# Side-chain changes in a nanobody designed against a Psychrobacter glutaredoxin

Target, a glutaredoxin family protein from Psychrobacter: MYDDNIEVLRARVIAASTSLNSTENNNQWWLLGTSGCHLCDIAEQILAQFQSVQPITYQNVDIAEFDEALMMDFATSIPVILTPSKRLDYPFSVMDLQQLLAHN

Starting binder, a 122-residue nanobody (VHH): QVQLQESGGGLVQAGGSLRLSCAASGTTYGINLMGWYRQAPGKEREFVATIFRGGKAKYADSVKGRFTISRDNAKNTVYLQMNSLKPEDTAVYYCAVFRDPYYASDGKNSYWGQGTQVTVSS

Structure prediction before any mutation:
Amino acid sequence: MYDDNIEVLRARVIAASTSLNSTENNNQWWLLGTSGCHLCDIAEQILAQFQSVQPITYQNVDIAEFDEALMMDFATSIPVILTPSKRLDYPFSVMDLQQLLAHN
Amino acid sequence: QVQLQESGGGLVQAGGSLRLSCAASGTTYGINLMGWYRQAPGKEREFVATIFRGGKAKYADSVKGRFTISRDNAKNTVYLQMNSLKPEDTAVYYCAVFRDPYYASDGKNSYWGQGTQVTVSS
């Protein structure tokens, strides 16, 4: 399912992040989270399992870098995977990641 | 459920200081963000400061340089040090916590205290 709002959201995240730029990160998966987030650690483990069978890459994005308005859009949803076309909020499984990849 | 207990409000003269505390109890696992909001009579509740479990903090422009937020993760307690207080800081201050909905058995991901009055006299 394609969500037209994702392009706008990705542009906002790029503008708010100190580690992203539009040319290098445009087709990348992002794991939105922050340090001290227990579920974000679990999401990294799930992504590592998925990477053992699928050659995907992703970048961690710290929502604490964002302005308050954007930060609050994610503060109660992290960990969130944001692809170029889809948003996937925890909980998710390796099977959910496979579906996400298939529709990417 | 998360219960919040605020303390530290009161009456202070302009230029003075107060320290607010808010302790969270109950099912506190998964609280990633804690903060303070305030509401003056006849106004809407406004953001004051928030702090992530990892220690990064954010402040409203109106309080930057005067207020400092901190937290003790072992005690699930957030603090707001308010220095150089002004009459326009007069408000009821509310503690808020924001929990990952995965751990929220009641479907709630935000919890709010009852509020503590801060009154700054000129």
């Amino acid at each position: 399912m394609y969500d037209d709002n994702i392009e706008v959201l990705r542009a906002r995240v790029i503008a708010a992040s100190t580690s992203l730029n539009s040319t290098e990160n445009n087709n990348q998966w992002w794991l939105l989270g922050t340090s001290g987030c227990h579920l974000c650690d679990i999401a990294e483990q799930i992504l590592a399992q998925f990477q053992s069978v699928q050659p995907i890459t992703y970048q961690n994005v710290d929502i604490a870098e964002f302005d308050e308005a954007l930060m609050m859009d994610f503060a109660t949803s992290i960990p969130v995977i944001l692809t170029p076309s889809k948003r996937l909020d925890y909980p998710f499984s390796v099977m959910d990641l496979q579906q996400l990849l298939a529709h990417n | 459920q998360v219960q919040l207990q605020e303390s530290g409000g009161g009456l202070v003269q302009a230029g003075g200081s107060l320290r607010l505390s808010c302790a969270a109890s109950g099912t506190t696992y998964g609280i990633n963000l804690m903060g303070w909001y305030r509401q003056a009579p006849g106004k809407e509740r406004e953001f004051v400061a928030t702090i992530f479990r990892g220690g990064k903090a954010k402040y409203a422009d109106s309080v930057k340089g005067r207020f400092t937020i901190s937290r003790d993760n072992a005690k699930n307690t957030v603090y707001l040090q308010m220095n150089s207080l002004k009459p326009e800081d007069t408000a009821v201050y509310y503690c808020a916590v924001f929990r990952d909905p995965y751990y929220a058995s009641d479907g709630k991901n935000s919890y709010w205290g009852q509020g503590t009055q801060v009154t700054v006299s000129s």

The site combined the target's T34–L39 segment, a largely helical stretch from D62 to I78, and D89–P91. It offered hydrophobic side chains such as L39, I63, M71 and M72 alongside the acidic D62, E65, E68 and D89. Residues were numbered sequentially along each chain, not by an antibody scheme.

All structures and effects on binding were computational predictions, not measurements. Each trial altered the best design so far, called the current lead, and was compared with it.

## The CDR2 and CDR3 loops

Trial 1 changed G to D at position 54 in CDR2, and the predicted effect was inconsequential. Neither the starting design nor the variant could be placed reliably on the target, so the added negative charge had no identifiable partner. The starting design remained the lead.

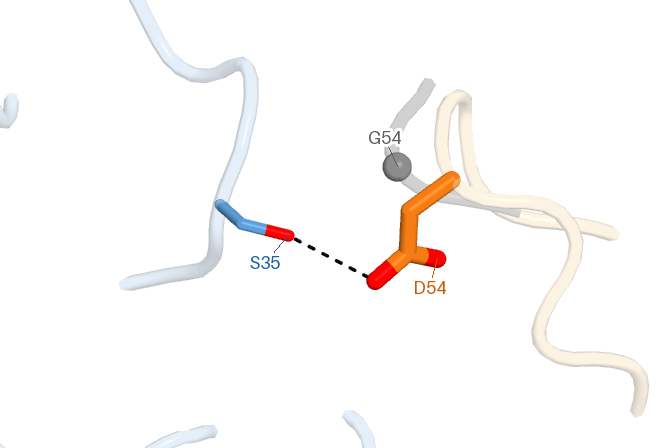
G to D at position 54 near target S35, with the old side chain in gray, the new one in orange and target residues in blue. Throughout, dashed lines are the polar contacts of just the one model drawn; the text goes by what most predictions agree on, which may be fewer bonds.

Trial 2 changed F to I at position 98 and P to W at position 101, both in CDR3, and predicted binding deteriorated. The pair traded one aromatic ring for a branched side chain and added a larger ring nearby. The binding geometry stayed uncertain, leaving no contacts to explain the decline.

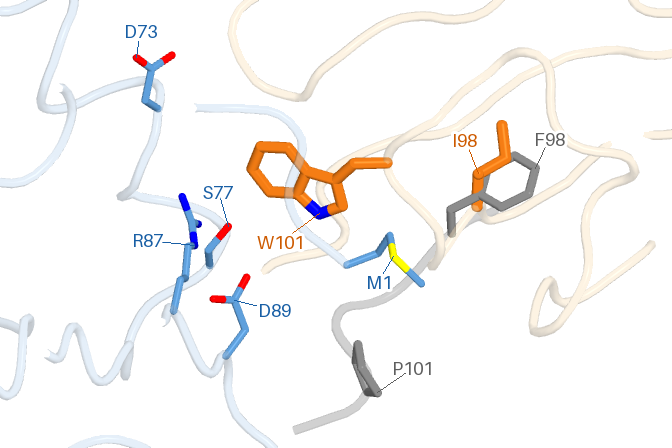
F to I at position 98 and P to W at position 101, with the old binder laid onto the new pose and target M1, D73, S77, R87 and D89 drawn.

Trial 3 grafted F to H at position 52 in CDR2 and F to Y at position 98 onto the lead, loosening its predicted grip. Both changes kept a ring but made it more polar. Again no dependable pose emerged, and neither change could be blamed individually.

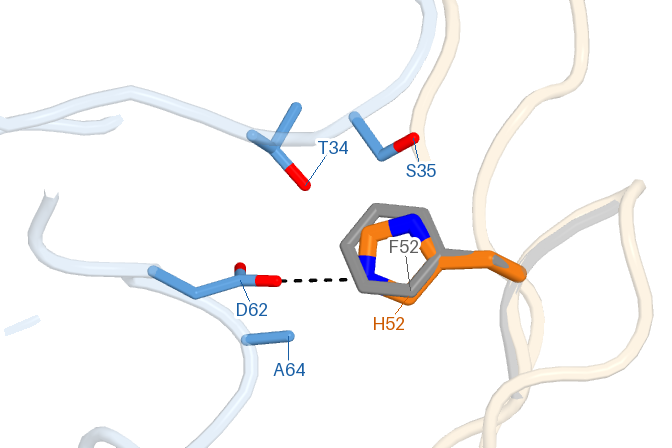
F to H at position 52, with the old binder laid onto the new pose and target T34, S35, D62 and A64 drawn.

Trial 4 tested F to W at position 98 alone, and the computed verdict was beneficial. The nanobody now adopted a well-defined pose, with its W98 resting against target M72 and T76. Methionine's flexible side chain fits well against aromatic faces, and the broader indole ring probably covered enough of this helical surface to anchor the binder. This variant became the current lead.

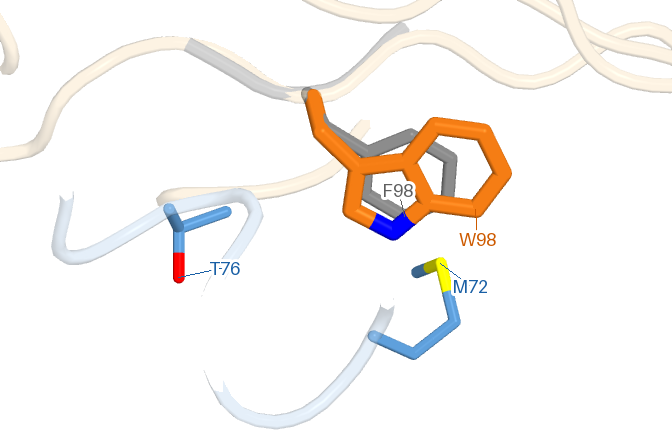
F to W at position 98, with target M72 and T76.

## Contacts around target T34–L39 and D62–M72

Trial 5 changed L to I at position 33 in CDR1 and R to Q at position 53 in CDR2, and predicted binding deteriorated sharply. In the lead, binder L33 lay against target M72, while binder R53 only grazed target G36 and H38. The variant had no reliable pose. Either the shifted branch point beside the methionine or the loss of the long, charged arginine could have been responsible.

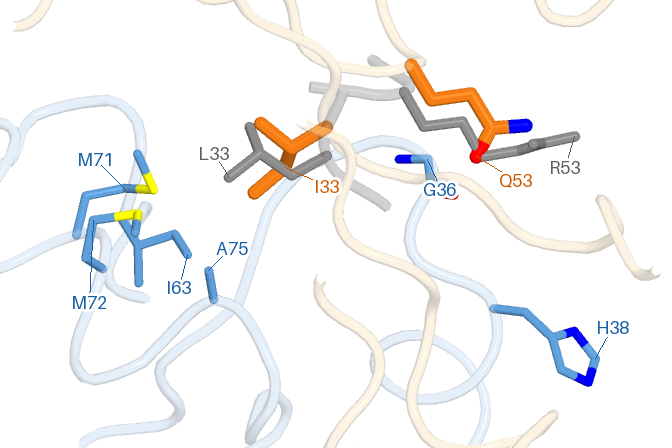
L to I at position 33 and R to Q at position 53, with target G36, H38, I63, M71, M72 and A75.

Trial 6 introduced T to S at position 50 and G to F at position 54, both in CDR2, and the modelled grip loosened greatly. Binder T50 had made only slight contact with target M71, whereas binder G54 had shared a main-chain hydrogen bond with target S35. The pose became uncertain. A phenyl ring may have crowded that close backbone approach, although the pair did not isolate it.

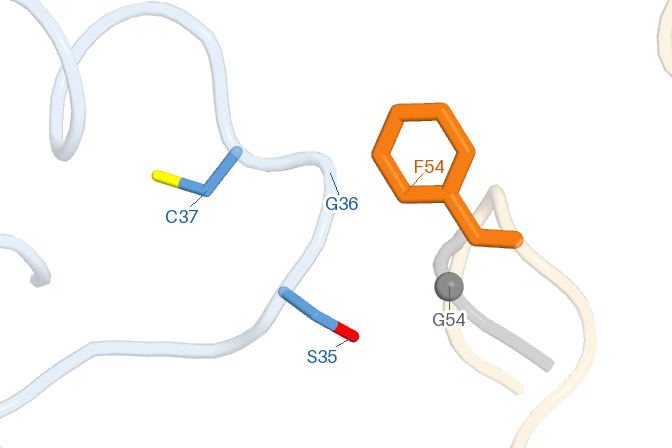
G to F at position 54, with target S35, G36 and C37.

Trial 7 tested D to Y at position 100 in CDR3, and the predicted effect was strongly detrimental. Binder D100 had sat against target L39, and with tyrosine the complex no longer took a definite pose. An aromatic ring might seem the better neighbor for leucine, but the result suggested that there was room only for something compact.

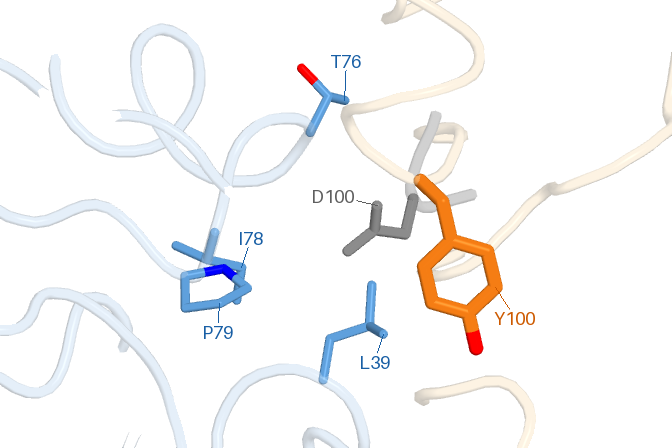
D to Y at position 100, with target L39, T76, I78 and P79.

Trial 8 changed F to Y at position 52 and K to N at position 56, both in CDR2, and computed binding fell steeply. Binder F52 had occupied a mostly nonpolar patch of target T34, I63, A64 and M71. Binder K56 had formed a salt bridge with target D62 and leaned on A64. The variant could not be placed reliably. It both brought a hydroxyl to the patch and removed the charge needed for the bridge, and either could have been costly.

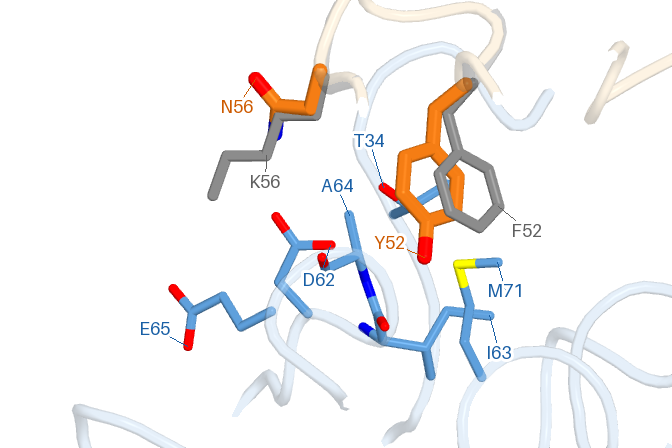
F to Y at position 52 and K to N at position 56, with the variant laid onto the earlier design's pose and target T34, D62, I63, A64, E65 and M71 drawn.

Trial 9 grafted V in place of F at position 52, which greatly weakened the predicted grip. The defined pose was lost with this single change. Valine kept the hydrophobic character but was probably too short to span target T34, I63, A64 and M71 as the ring had.

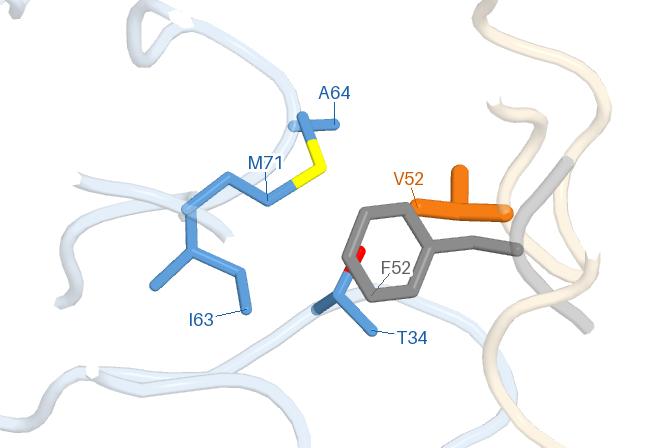
F to V at position 52, with target T34, I63, A64 and M71.

Trial 10 combined Y to F at position 29 in CDR1 with F to L at position 52, and the computed verdict was strongly detrimental. Binder Y29 had both touched and hydrogen-bonded to target H38. The pair removed its hydroxyl and shrank the side chain on the nonpolar patch. No reliable pose remained, and the two effects could not be separated. The lead still differed from the start only by W98.

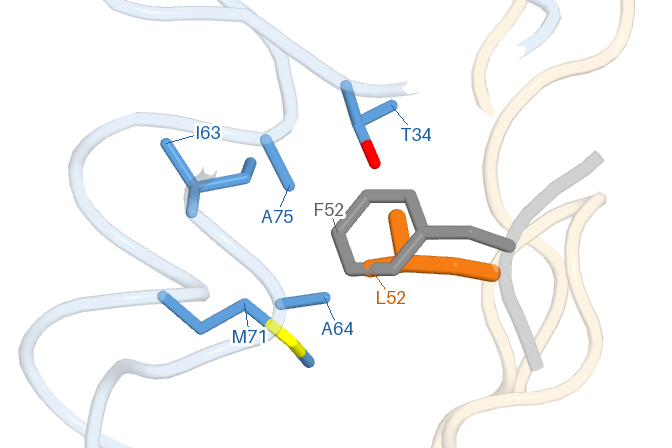
F to L at position 52, with target T34, I63, A64, M71 and A75.

## CDR3 and the neighboring CDR2 loop

Trial 11 changed R to H at position 99 and Y to W at position 103, both in CDR3, and predicted binding held steady. Binder H99 brushed target T76 as the arginine had, and binder W103 took over the tyrosine's contact with target L39. Elsewhere, binder Y29 lost its hydrogen bond to target H38, and binder N32 its contact with target C37. The larger ring found no new partner, and the pair was not retained.

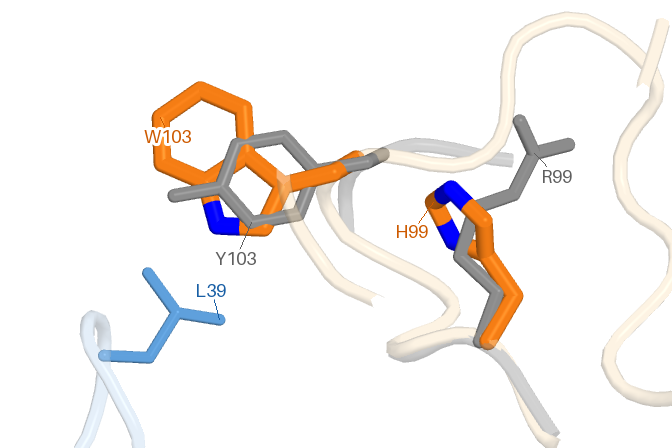
R to H at position 99 and Y to W at position 103, with target L39.

Trial 12 grafted K in place of P at position 101 in CDR3, greatly tightening the predicted grip. The proline had simply rested on target T76. The lysine made a main-chain hydrogen bond with T76, lay along target S77 and D89, and formed a salt bridge with D89. Binder Y102 also gained contact with target P91, while binder N32 lost contact with target C37.

Replacing proline restores a backbone NH and relaxes a constraint on the loop, and lysine adds a charge on a long, flexible chain. The gain probably drew on both the backbone and the side chain. The design with W98 and K101 became the current lead.

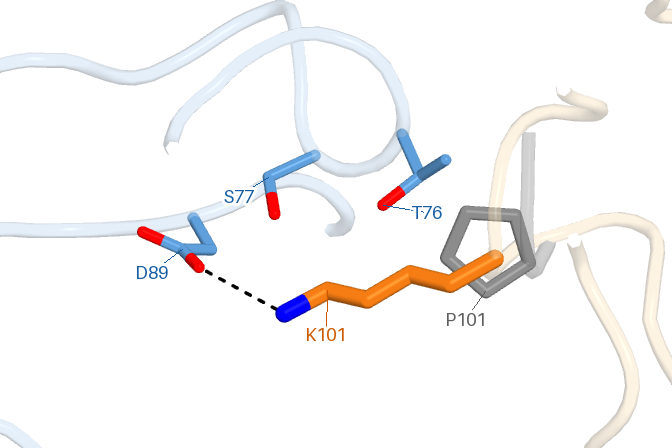
P to K at position 101, with target T76, S77 and D89.

Trial 13 tested G to T at position 54, and the predicted effect was strongly detrimental. The threonine touched target S35, but glycine's main-chain hydrogen bond to that residue was gone, as was the contact of binder K58 with target E68. A branched side chain probably disturbed the close approach that glycine allowed. The neutral result with aspartate in trial 1 said little about this, since that design had no defined pose to disturb.

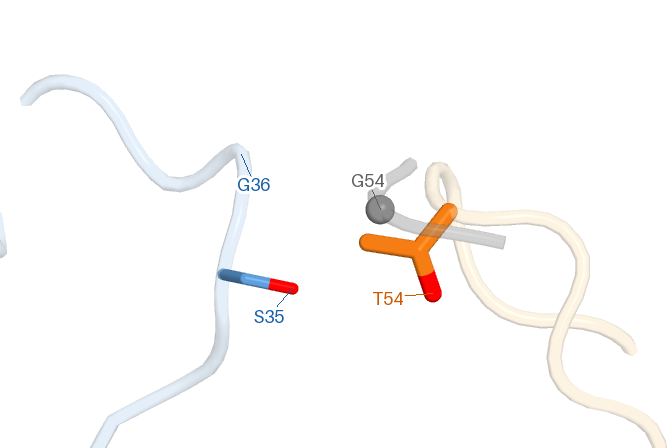
G to T at position 54, with target S35 and G36.

Trial 14 changed F to P at position 52 and K to R at position 101, and modelled binding deteriorated sharply. The pose became uncertain, leaving no evidence for the former contacts with the nonpolar patch or with target T76, S77 and D89. Arginine could in principle still pair with D89, whereas proline removed the aromatic ring and constrained the CDR2 backbone. The latter seemed the likelier cause, but this trial could not establish it.

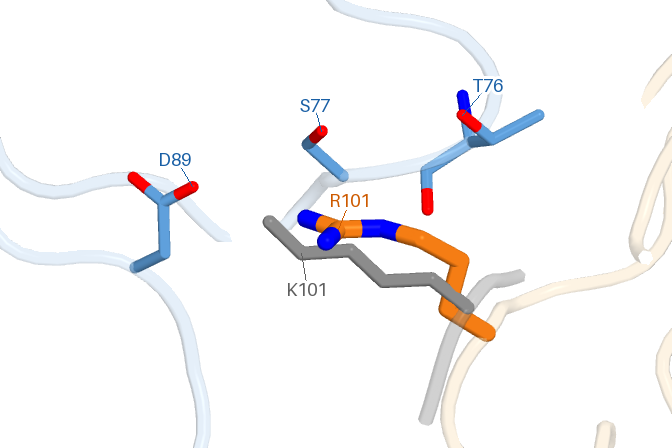
K to R at position 101, with the variant laid onto the earlier design's pose and target T76, S77 and D89 drawn.

Trial 15 introduced D to N at position 100 and left the predicted grip essentially unchanged. The asparagine kept the contact with target L39 and added a hydrogen bond to the backbone of target I78, without a net benefit. Together with the tyrosine result, this suggested that size mattered more than charge here. The lead kept D100.

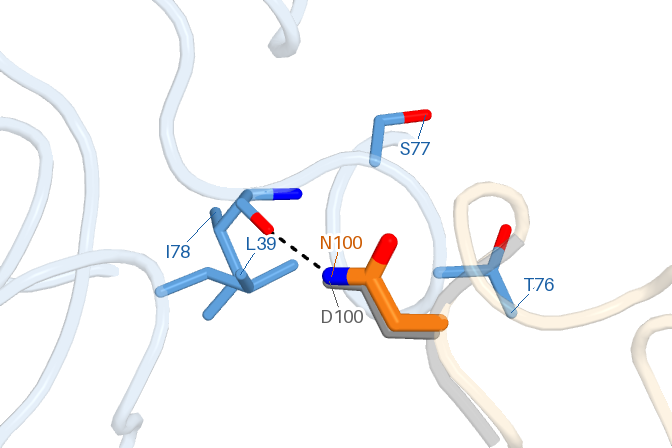
D to N at position 100, with target L39, T76, S77 and I78.

## Binder position 52 and its surroundings

Trial 16 tested F to L at position 52 alone, and the computed verdict was detrimental. The leucine still met target I63, A64 and M71 but no longer reached T34. Binder N32 and R53 gained hydrogen bonds to the backbones of target A75 and G36, respectively, and binder L33 gained contact with A75. However, framework Y37 of the binder lost its hydrogen bond to target E68, and binder K56 lost its salt bridge to target D62. The smaller side chain apparently let the binder shift at the expense of these acidic contacts.

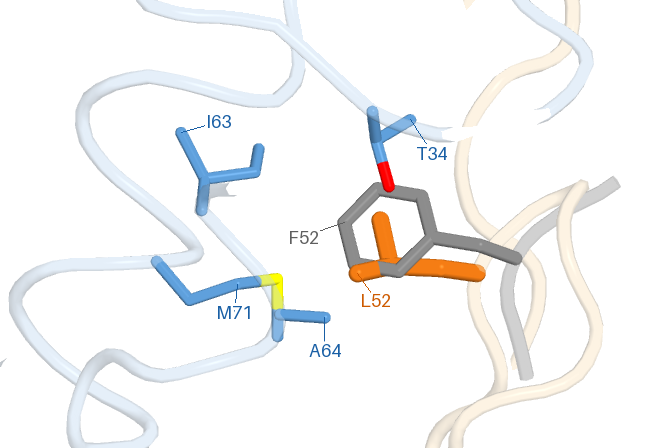
F to L at position 52, with target T34, I63, A64 and M71.

Trial 17 changed F to Y at position 52 and R to H at position 53, and predicted binding fell markedly. The tyrosine retained all of phenylalanine's partners, and the histidine hydrogen-bonded to the backbone of target G36, where arginine had only rested. Yet binder G54 lost its main-chain bond to target S35, and binder K58 lost contact with target E68 and M71. The pair appeared to unseat the rest of CDR2, though neither change was isolated.

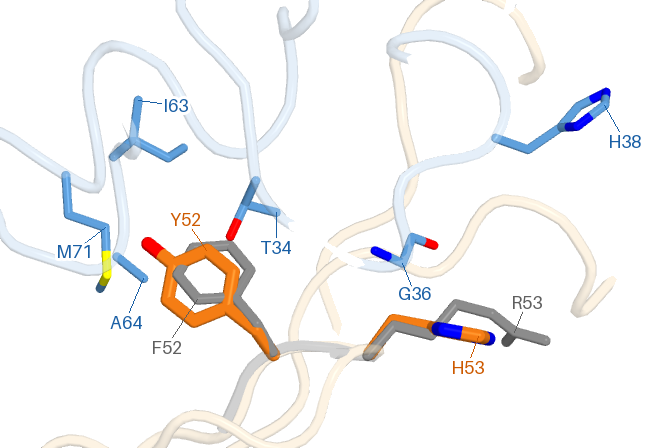
F to Y at position 52 and R to H at position 53, with target T34, G36, H38, I63, A64 and M71.

Trial 18 grafted P alone in place of F at position 52, and the modelled grip loosened greatly. No reliable pose remained, probably because proline could not cover the nonpolar patch and may also have distorted the loop. This change was thus sufficient to account for the decline in trial 14, leaving the effect of arginine at position 101 unresolved.

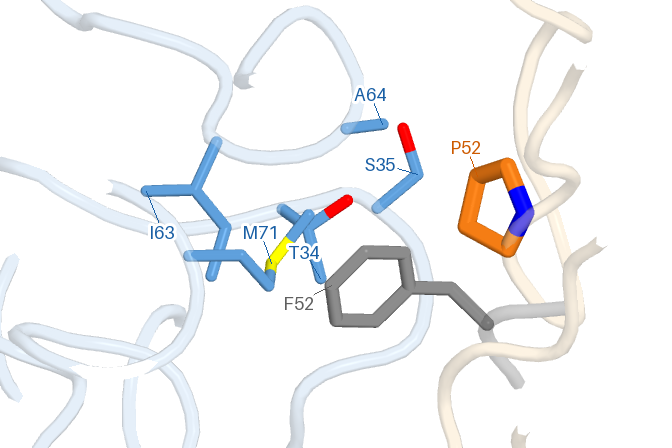
F to P at position 52, with target T34, S35, I63, A64 and M71.

Trial 19 combined Y to D at position 29 with F to W at position 52, and the predicted effect was beneficial. Binder D29 gave up the tyrosine's hydrogen bond to target H38 and made no lasting target contact. Binder W52 kept target T34, I63, A64 and M71 and extended to A75 and I78, while binder K56 gained a salt bridge with target E65. Fuller coverage of the patch by the indole was a plausible explanation, but neither change was tested alone. Both were retained.

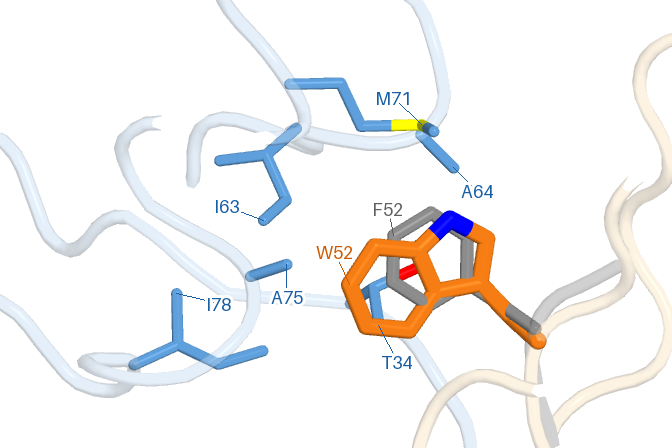
F to W at position 52, with target T34, I63, A64, M71, A75 and I78.

## The assembled interface

The best design overall came from trial 19 and carried D29, W52, W98 and K101. It had a well-defined modelled interface and was predicted to bind far better than the starting design.

Final binder: QVQLQESGGGLVQAGGSLRLSCAASGTTDGINLMGWYRQAPGKEREFVATIWRGGKAKYADSVKGRFTISRDNAKNTVYLQMNSLKPEDTAVYYCAVWRDKYYASDGKNSYWGQGTQVTVSS

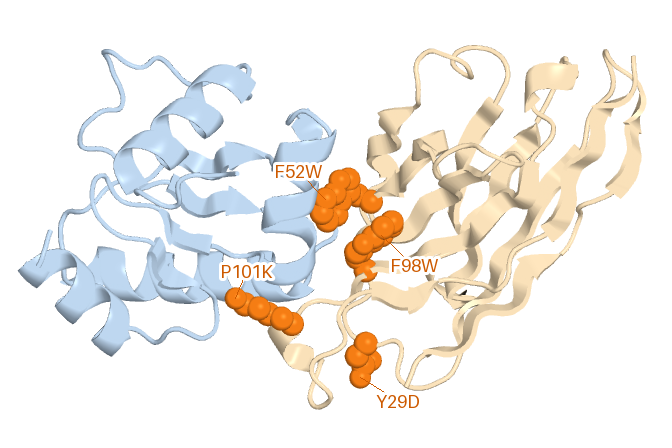
The whole final complex, with the target in pale blue, the binder in pale orange and the side chains that differ from the start as orange spheres.

## What this target wants from a binder

The predictions favored large aromatic side chains at two binder positions. W98 covered target M72 and T76, with binder L33 also against M72, and W52 spanned the patch around target I63, A64 and M71. At position 52, leucine, valine and proline each weakened predicted binding, and tyrosine and histidine appeared only in unfavorable pairs.

Around this core, the predictions favored positive charges facing the target's acids: binder K101 for target D89, and binder K56 for target D62 and E65. Binder K58 bonded to the backbone of target A64 and F66, while the binder's framework Y37 and F47 engaged target E68. Main-chain hydrogen bonds from binder positions 54 and 101 to target S35 and T76 favored glycine at the first and lysine over proline at the second.

Target L39 was covered by binder D100, Y102 and Y103, with a compact D or N preferred at position 100. The hydrogen bond from binder position 29 to target H38 appeared dispensable. The changes to avoid, on these predictions, were a smaller side chain at position 52, branching or bulk at position 54, and a large ring at position 100.